# Refining a minibinder against a PNPLA domain-containing protein

Target, a PNPLA domain-containing protein from Spirochaetota: MFSKKKIGLTLSGGAARGFAHIGVLKVLQENSIPIHYVTGTSVGSIVGALICGGYGWEEILKIARDLKWSELVRPTLSGMGLVKSDRLENFINDLLGSVEFRDLEIPLRVVAVDLNRAEELIFDSGSVARAVRASSSVPGIFEPVLEKKRVLVDGGVINNLPCSLARKMGAQKVIAVDLNANPSNDQPPENLLDITYRSFAIMLNNSSMEGRSNADIVIQPELHDYNYHDLSKADDMVRKGEEAAQAQIKRLKRLR

Starting design, a 94-residue minibinder: SRAGRAFRLAPRRIRASGIFTPSQLVDLMPTLHREFFRELRAQYEAAARGEGEVDSARNERELRAIVERFYRERGLSGRDDIDRVVRIVMDAAN

A model of the two together, with the target as the first chain:
Amino acid sequence: MFSKKKIGLTLSGGAARGFAHIGVLKVLQENSIPIHYVTGTSVGSIVGALICGGYGWEEILKIARDLKWSELVRPTLSGMGLVKSDRLENFINDLLGSVEFRDLEIPLRVVAVDLNRAEELIFDSGSVARAVRASSSVPGIFEPVLEKKRVLVDGGVINNLPCSLARKMGAQKVIAVDLNANPSNDQPPENLLDITYRSFAIMLNNSSMEGRSNADIVIQPELHDYNYHDLSKADDMVRKGEEAAQAQIKRLKRLR
Amino acid sequence: SRAGRAFRLAPRRIRASGIFTPSQLVDLMPTLHREFFRELRAQYEAAARGEGEVDSARNERELRAIVERFYRERGLSGRDDIDRVVRIVMDAAN
Repeated sequence: MFSKKKIGLTLSGGAARGFAHIGVLKVLQENSIPIHYVTGTSVGSIVGALICGGYGWEEILKIARDLKWSELVRPTLSGMGLVKSDRLENFINDLLGSVEFRDLEIPLRVVAVDLNRAEELIFDSGSVARAVRASSSVPGIFEPVLEKKRVLVDGGVINNLPCSLARKMGAQKVIAVDLNANPSNDQPPENLLDITYRSFAIMLNNSSMEGRSNADIVIQPELHDYNYHDLSKADDMVRKGEEAAQAQIKRLKRLR
Repeated sequence: SRAGRAFRLAPRRIRASGIFTPSQLVDLMPTLHREFFRELRAQYEAAARGEGEVDSARNERELRAIVERFYRERGLSGRDDIDRVVRIVMDAAN
């Protein structure tokens, strides 16, 4: 008899494309695929925190369908970004109740970057909402999160698909959800914001490469038709996530 | 740690109870965290420092008022369901 394997779920960043994580989660839950550890970067850490806090895919989908940028960010004139994400932190605290990592149902790790030290920062303790906010602070768009002597930005700058981190937590099998396969786009960029997001997407693809080679199953939803800032296409992207996970269903079922 | 237990157990048990739809849970959970669990945590932390006691009777009354208001705002009735939710949360808070 084989002993049960510990399974890690690694959720990449990808801004609005993160709705696809919900479709993957639906397939995992409907097929009773156990998840013992979660690692996440950026939007992957948002969805990861909700999963680890006990939310099912149906609840997360309801949240996603009603989501507006005004609930997550507000404009700023600080010169450090276009928006401030203190509302994102409040949003997570409202949903999870100011939970700390040790209070989660499933162990979570969240990746951010310490800009001043030019190094990866892994959150494994303290406030989950604060960590998620820091991990989601896209350079040039979001103000960095200041914490003690740290200036924290989106983890995708260094590690957008933290599969090795899930293994360090104890995962023997790692399922990676990679939102950044094929970042090419034949359409010319329309404006500065588009250039900024597309440049960051190329960076996310590069910082996902280590994770792709270290996962047992890589799920890659077809998302190139969906831009990074449009929250109105949640159902479409959820469907793409579901389709990508279903394409791997035989391999996923063997993890049971 | 004791307050952490209540935060972890009560939401899990509410979800497992089948009383609420996913859409209702998305509305209910922020309300409970903001209006009930924050105060409960403060009471447990103060009690752990010897600075007061957890007032279970008052907490139960306040919780019931929150859940009753949740039902009322949505045009729902269900005294048995309200009683079950209050019991679930208060048992988890022990």

The site spanned two neighbouring stretches of the target's helices and loops, G53 to I63 and N93 to E105. It combined acidic side chains, hydrophobic side chains and glycines that leave the backbone accessible.

The starting binder approached with two helices. From helix 1, R12 rested against target E105, while R15 lay along G54 and Y55 and formed a salt bridge with E59. From helix 2, P22, L25 and V26 gathered around target E59, P30 met D94, and H33 met L96 and G97.

All structures and binding changes described here were computed, and none was checked by experiment. Each step made one mutation in the binder and was compared with the running best.

## Step 1: V26L

V26L was predicted to impair binding severely. In helix 2, the valine had nestled among target E59, K62 and I63. With leucine, the binder could no longer be placed reliably on the target, so there were no new contacts to interpret.

Leucine is also hydrophobic, but it is longer and branches further from the backbone. The position may have needed the compact shape of valine. The starting design remained the running best.

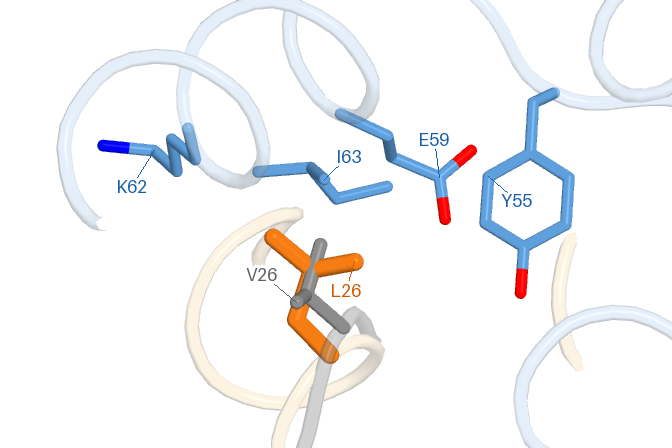
V26L beside target Y55, E59, K62 and I63, with the old side chain in gray, the new one in orange and target residues in blue. The close-ups each come from a single predicted structure, whose polar contacts are dashed; the discussion ignores those that don't recur across predictions.

## Step 2: R41Y

R41Y came out ahead in the prediction. The arginine, further along helix 2, had only grazed target G97 and S98, and the tyrosine made no lasting contact in this model.

The differences appeared in helix 1. Binder R8 gained a hydrogen bond to the backbone of target D103, A10 met E105 and P11 met G54. Meanwhile, R12 lost its close packing against E105, and R15 left G54 and Y55. The mutation may have helped indirectly by changing how the helices sat, since its own contacts did not explain the gain. R41Y was carried forward.

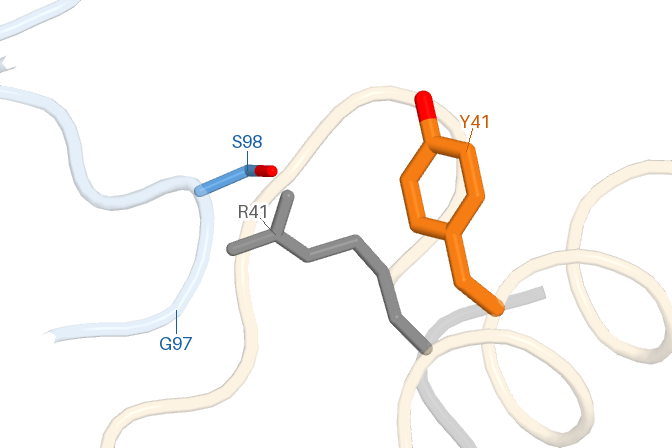
R41Y with target G97 and S98.

## Step 3: R8L

With R8L, the modelled interface deteriorated sharply. The arginine in helix 1 had rested against target D103 and hydrogen-bonded to its backbone. Leucine instead touched G53, V99 and L104. The backbone of binder S1 gained a hydrogen bond to D103, but A10 lost E105, and P11 lost G54 and Y55.

In this background, the new nonpolar contacts apparently did not make up for the lost arginine bond and the loosening of nearby residues. The mutation was dropped.

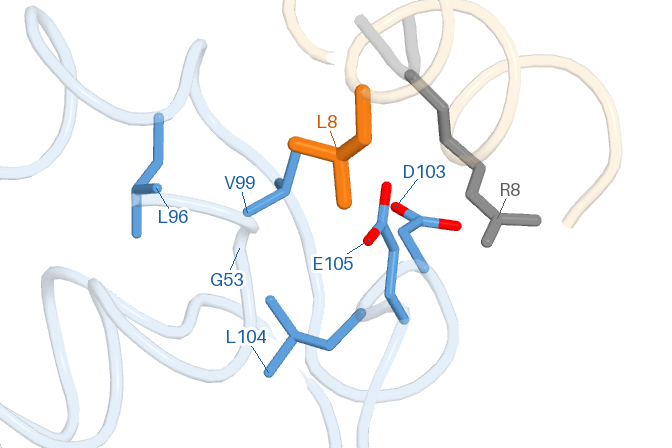
R8L among target G53, L96, V99, D103, L104 and E105.

## Step 4: R12K

R12K was expected to reduce affinity greatly. In the running best, this helix 1 arginine formed a salt bridge with target E105. Lysine still touched E105 but did not form the bridge. Binder R15 returned to G54 and Y55, while the contacts that R8, A10 and P11 had gained in step 2 disappeared.

Both residues are positive, but arginine reaches further, and its flat guanidinium group can engage both oxygens of a carboxylate. That geometry probably mattered here, beyond charge alone. R12 was retained.

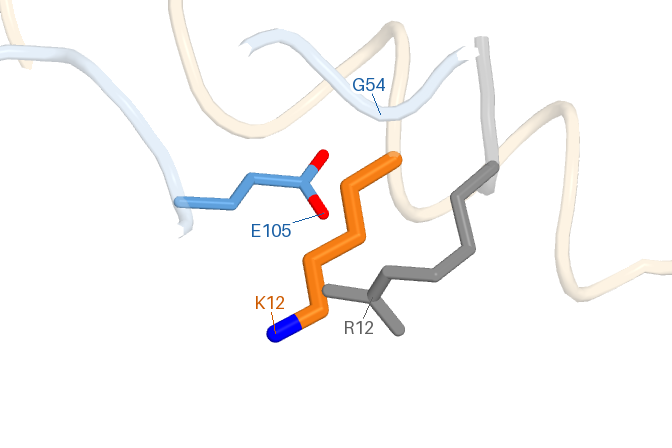
R12K with target G54 and E105.

## Step 5: E45D

E45D left predicted binding essentially unchanged. Neither glutamate nor aspartate at this helix 2 position stayed in contact with the target. Shortening a side chain away from the interface, while preserving its charge, plausibly gave the target little to respond to. The running best kept E45.

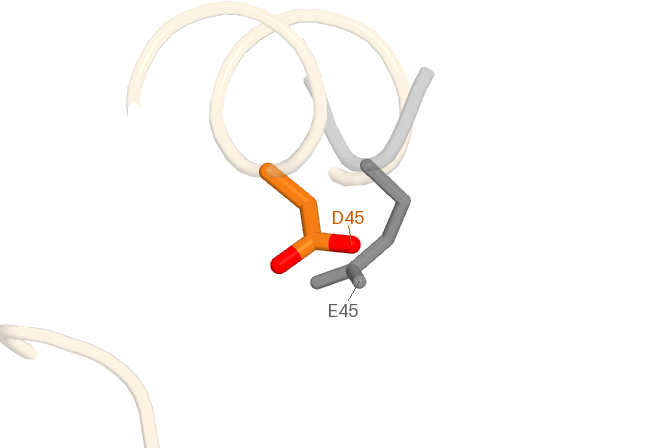
E45D, with no target residue near enough to be drawn.

## Step 6: A6M

A6M fell far behind in the prediction. The alanine in helix 1 had just brushed target S98, and methionine found no regular partner. Binder R8 exchanged its hydrogen bond to the D103 backbone for a salt bridge with that residue. R12 settled against E105 and R15 bonded to the G53 backbone, but A10 lost E105 and P11 lost G54.

The bulkier side chain may have shifted helix 1 into a less favorable position, although the contacts did not establish this. Alanine stayed.

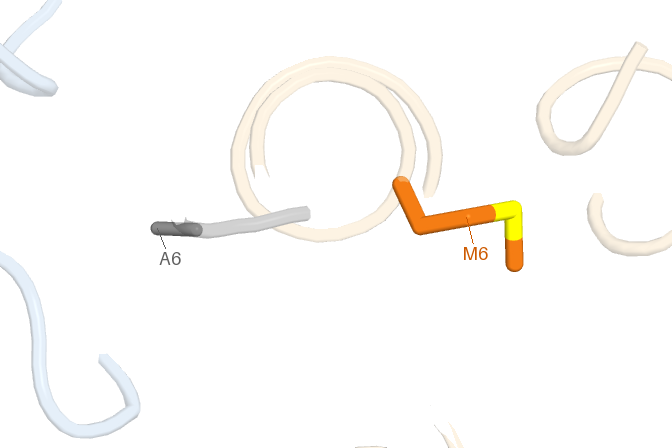
A6M, with the old binder laid onto the new pose and no target residue near enough to be drawn.

## Step 7: P11K

P11K was predicted to improve binding. The proline in helix 1 had leaned against target G54 and Y55. Lysine preserved the Y55 contact and added a hydrogen bond to the backbone of G53. Elsewhere, binder S1 bonded to D103 and F7 reached L95, while A10 lost E105, M29 lost its packing against Y55, and H33 lost L96.

Proline cannot donate a hydrogen bond and tends to distort helices. Lysine can lay its hydrocarbon stem against a ring while offering its amino group to a backbone carbonyl. Either the new bond or a more regular helix could have contributed. P11K joined R41Y in the running best.

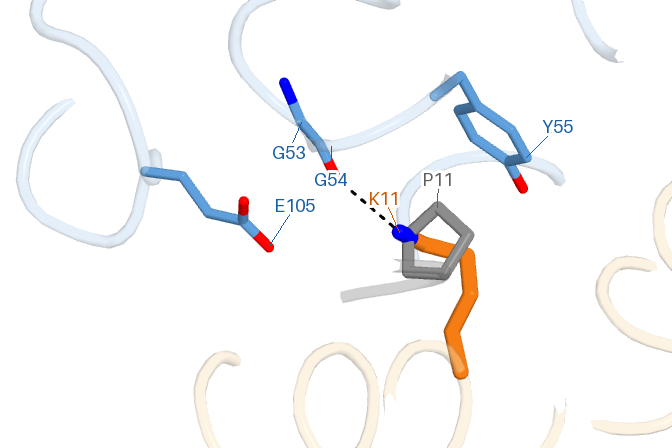
P11K with target G53, G54, Y55 and E105.

## Step 8: M29I

The modelled interface deteriorated markedly with M29I. Methionine in helix 2 had made only glancing contact with target Y55 and D94. Isoleucine did likewise and also skimmed L95. Binder R8 gained a salt bridge with D103, but the S1 bonds to D103 and the F7 contact with L95 vanished.

The light contacts at position 29 did not account for so large an effect. A rigid, beta-branched residue may have disturbed the seating of neighbours that flexible methionine accommodated. The mutation was not kept.

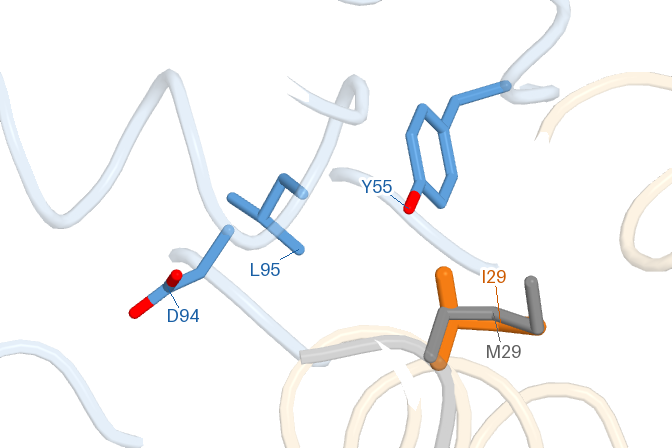
M29I with target Y55, D94 and L95.

## Step 9: V26D

V26D was expected to reduce affinity drastically. In the running best, the valine fitted against target Y55, E59, K62 and I63. Aspartate, like leucine earlier, yielded no dependable model of the complex.

Placing a carboxylate against nonpolar surface and beside E59 would be costly, even with K62 nearby. Together, the two substitutions suggested that position 26 needed to be both compact and hydrophobic. Valine remained.

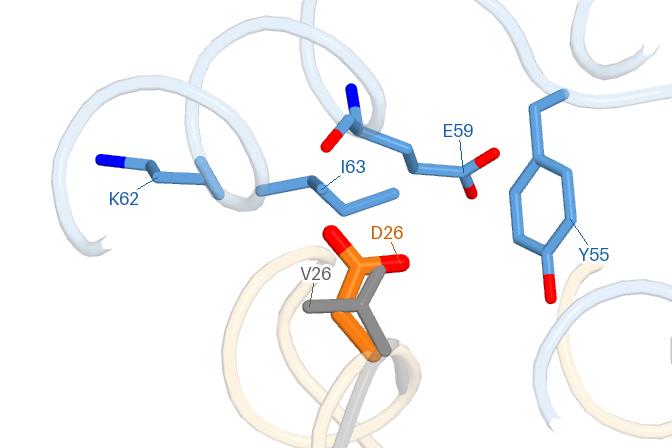
V26D, with the variant laid onto the earlier design's pose, beside target Y55, E59, K62 and I63.

## Step 10: S1W

S1W came out about level in the prediction. The serine, in the binder's N-terminal loop, had hydrogen-bonded to target D103, partly through its backbone. Tryptophan did not hold on to the target. Binder R2 instead formed a salt bridge with D103, which also brought it near the like-charged R102. P22 lost its contact with E59, and Y41 lost one it had by then made with G97.

R2 may have compensated for the serine, suggesting that a flexible terminus could satisfy D103 in different ways. The running best did not change.

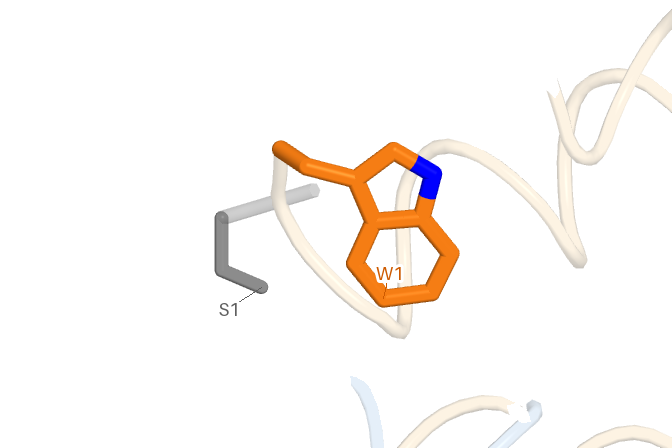
S1W, with the old binder laid onto the new pose and no target residue near enough to be drawn.

## Step 11: H33N

H33N was predicted to impair binding substantially. The histidine in helix 2 had lain against target N93, D94 and G97 and hydrogen-bonded to D94 and S98. Asparagine only skimmed N93, D94 and G97 and made neither bond. Binder S1 also lost a bond to D103, R8 left E105, and P30 left L95.

Asparagine can mimic some of histidine's hydrogen bonding, but it is smaller and lacks the ring. It probably could not fill this spot and reach the polar partners. H33 was preserved.

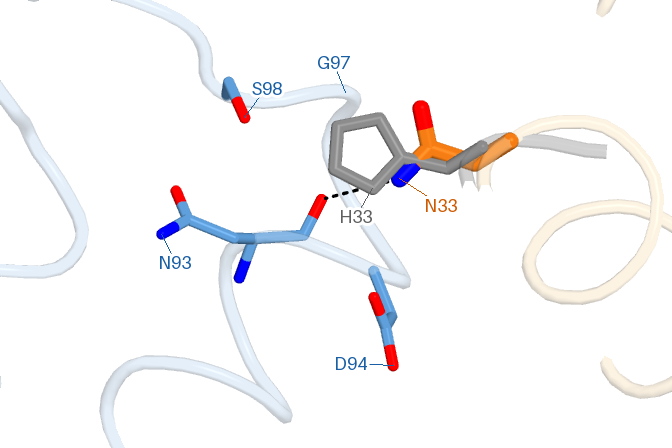
H33N with target N93, D94, G97 and S98.

## Step 12: P30H

P30H came out well behind in the prediction. The proline in helix 2 had sat against target D94 and L95. Histidine hydrogen-bonded to D94 but gave up L95. Binder D27 gained a salt bridge with K62 while approaching the like-charged D66. S1 lost a bond to D103, R8 lost E105, and Y41 lost G97.

The added polar contacts apparently could not replace the proline's snug fit, or perhaps the shape it gave the helix. Unlike the proline at position 11, this one stayed.

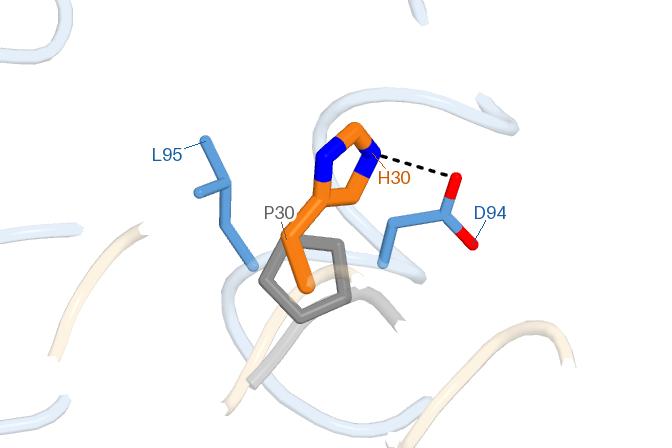
P30H with target D94 and L95.

## Step 13: R8L

R8L, now made in the design carrying P11K, was expected to enhance affinity. The arginine had bonded to the backbone of target D103 and touched E105. Leucine settled against the hydrophobic L96 and V99. Binder R5 formed a salt bridge with D103, and K11 added a hydrogen bond to the G54 backbone. R15 lost its own bond to that backbone, and Y41 lost its packing against G97.

The only sequence difference from step 3 was lysine in place of proline at position 11. K11 may have held helix 1 so that leucine could reach L96 while R5 took over at D103. The value of the mutation thus depended on its background. This time R8L was carried forward.

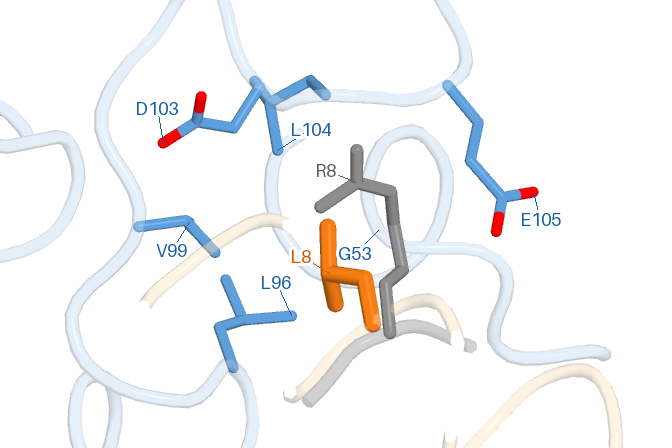
R8L in the design carrying P11K, among target G53, L96, V99, D103, L104 and E105.

## Step 14: T31V

With T31V, the modelled interface neither improved nor deteriorated appreciably. Neither residue at this helix 2 position had a persistent target partner, although binder V26 lost its contact with Y55. Threonine and valine are similar in shape, and exchanging a hydroxyl for a methyl probably mattered little here. The mutation was not adopted.

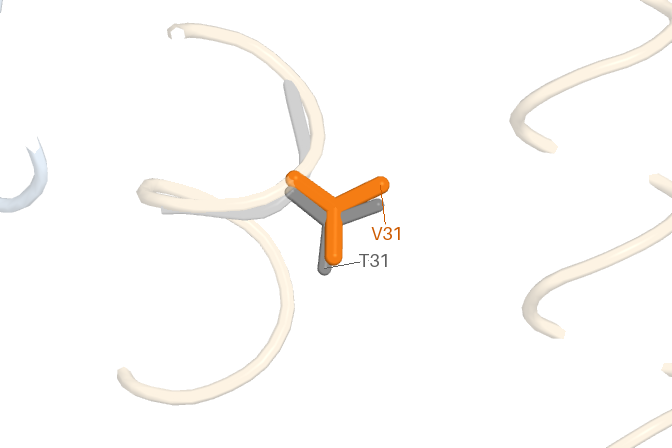
T31V, with no target residue near enough to be drawn.

## The resulting design

The best design overall came from step 13 and carried R41Y, P11K and R8L. It came out far ahead of the start in the prediction, and its interface was modelled with confidence.

Final sequence: SRAGRAFLLAKRRIRASGIFTPSQLVDLMPTLHREFFRELYAQYEAAARGEGEVDSARNERELRAIVERFYRERGLSGRDDIDRVVRIVMDAAN

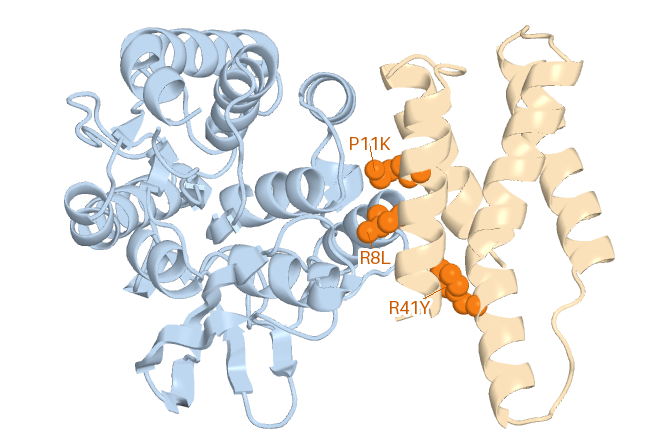
The whole final complex, with the target in pale blue, the binder in pale orange and the side chains that differ from the start as orange spheres.

## What this target wants from a binder

On binder helix 2, the predictions favored a close fit: compact, hydrophobic V26 against target Y55, E59, K62 and I63, P30 against D94 and L95, and the H33 ring bonding to D94 and S98. Flexible methionine was preferred to isoleucine at 29. Tyrosine was preferred to arginine at 41, and in the final model it bonded to the G97 backbone.

On helix 1, they favored lysine at 11, bonding to the backbone of target G53 and G54, and arginine at 12, paired with E105. Leucine at 8, against L96 and V99, was favored only once K11 was present. The final model also placed binder F7 against L95, L96 and G97, and paired binder R5, R15 and R34 with target D103, E59 and D94 respectively, though these positions were never mutated.

The predictions argued against added length or negative charge at 26, methionine in place of the small alanine at 6, histidine at 30, and the seemingly conservative swaps R12K, M29I and H33N. The changes tried at 1, 31 and 45 made little computed difference.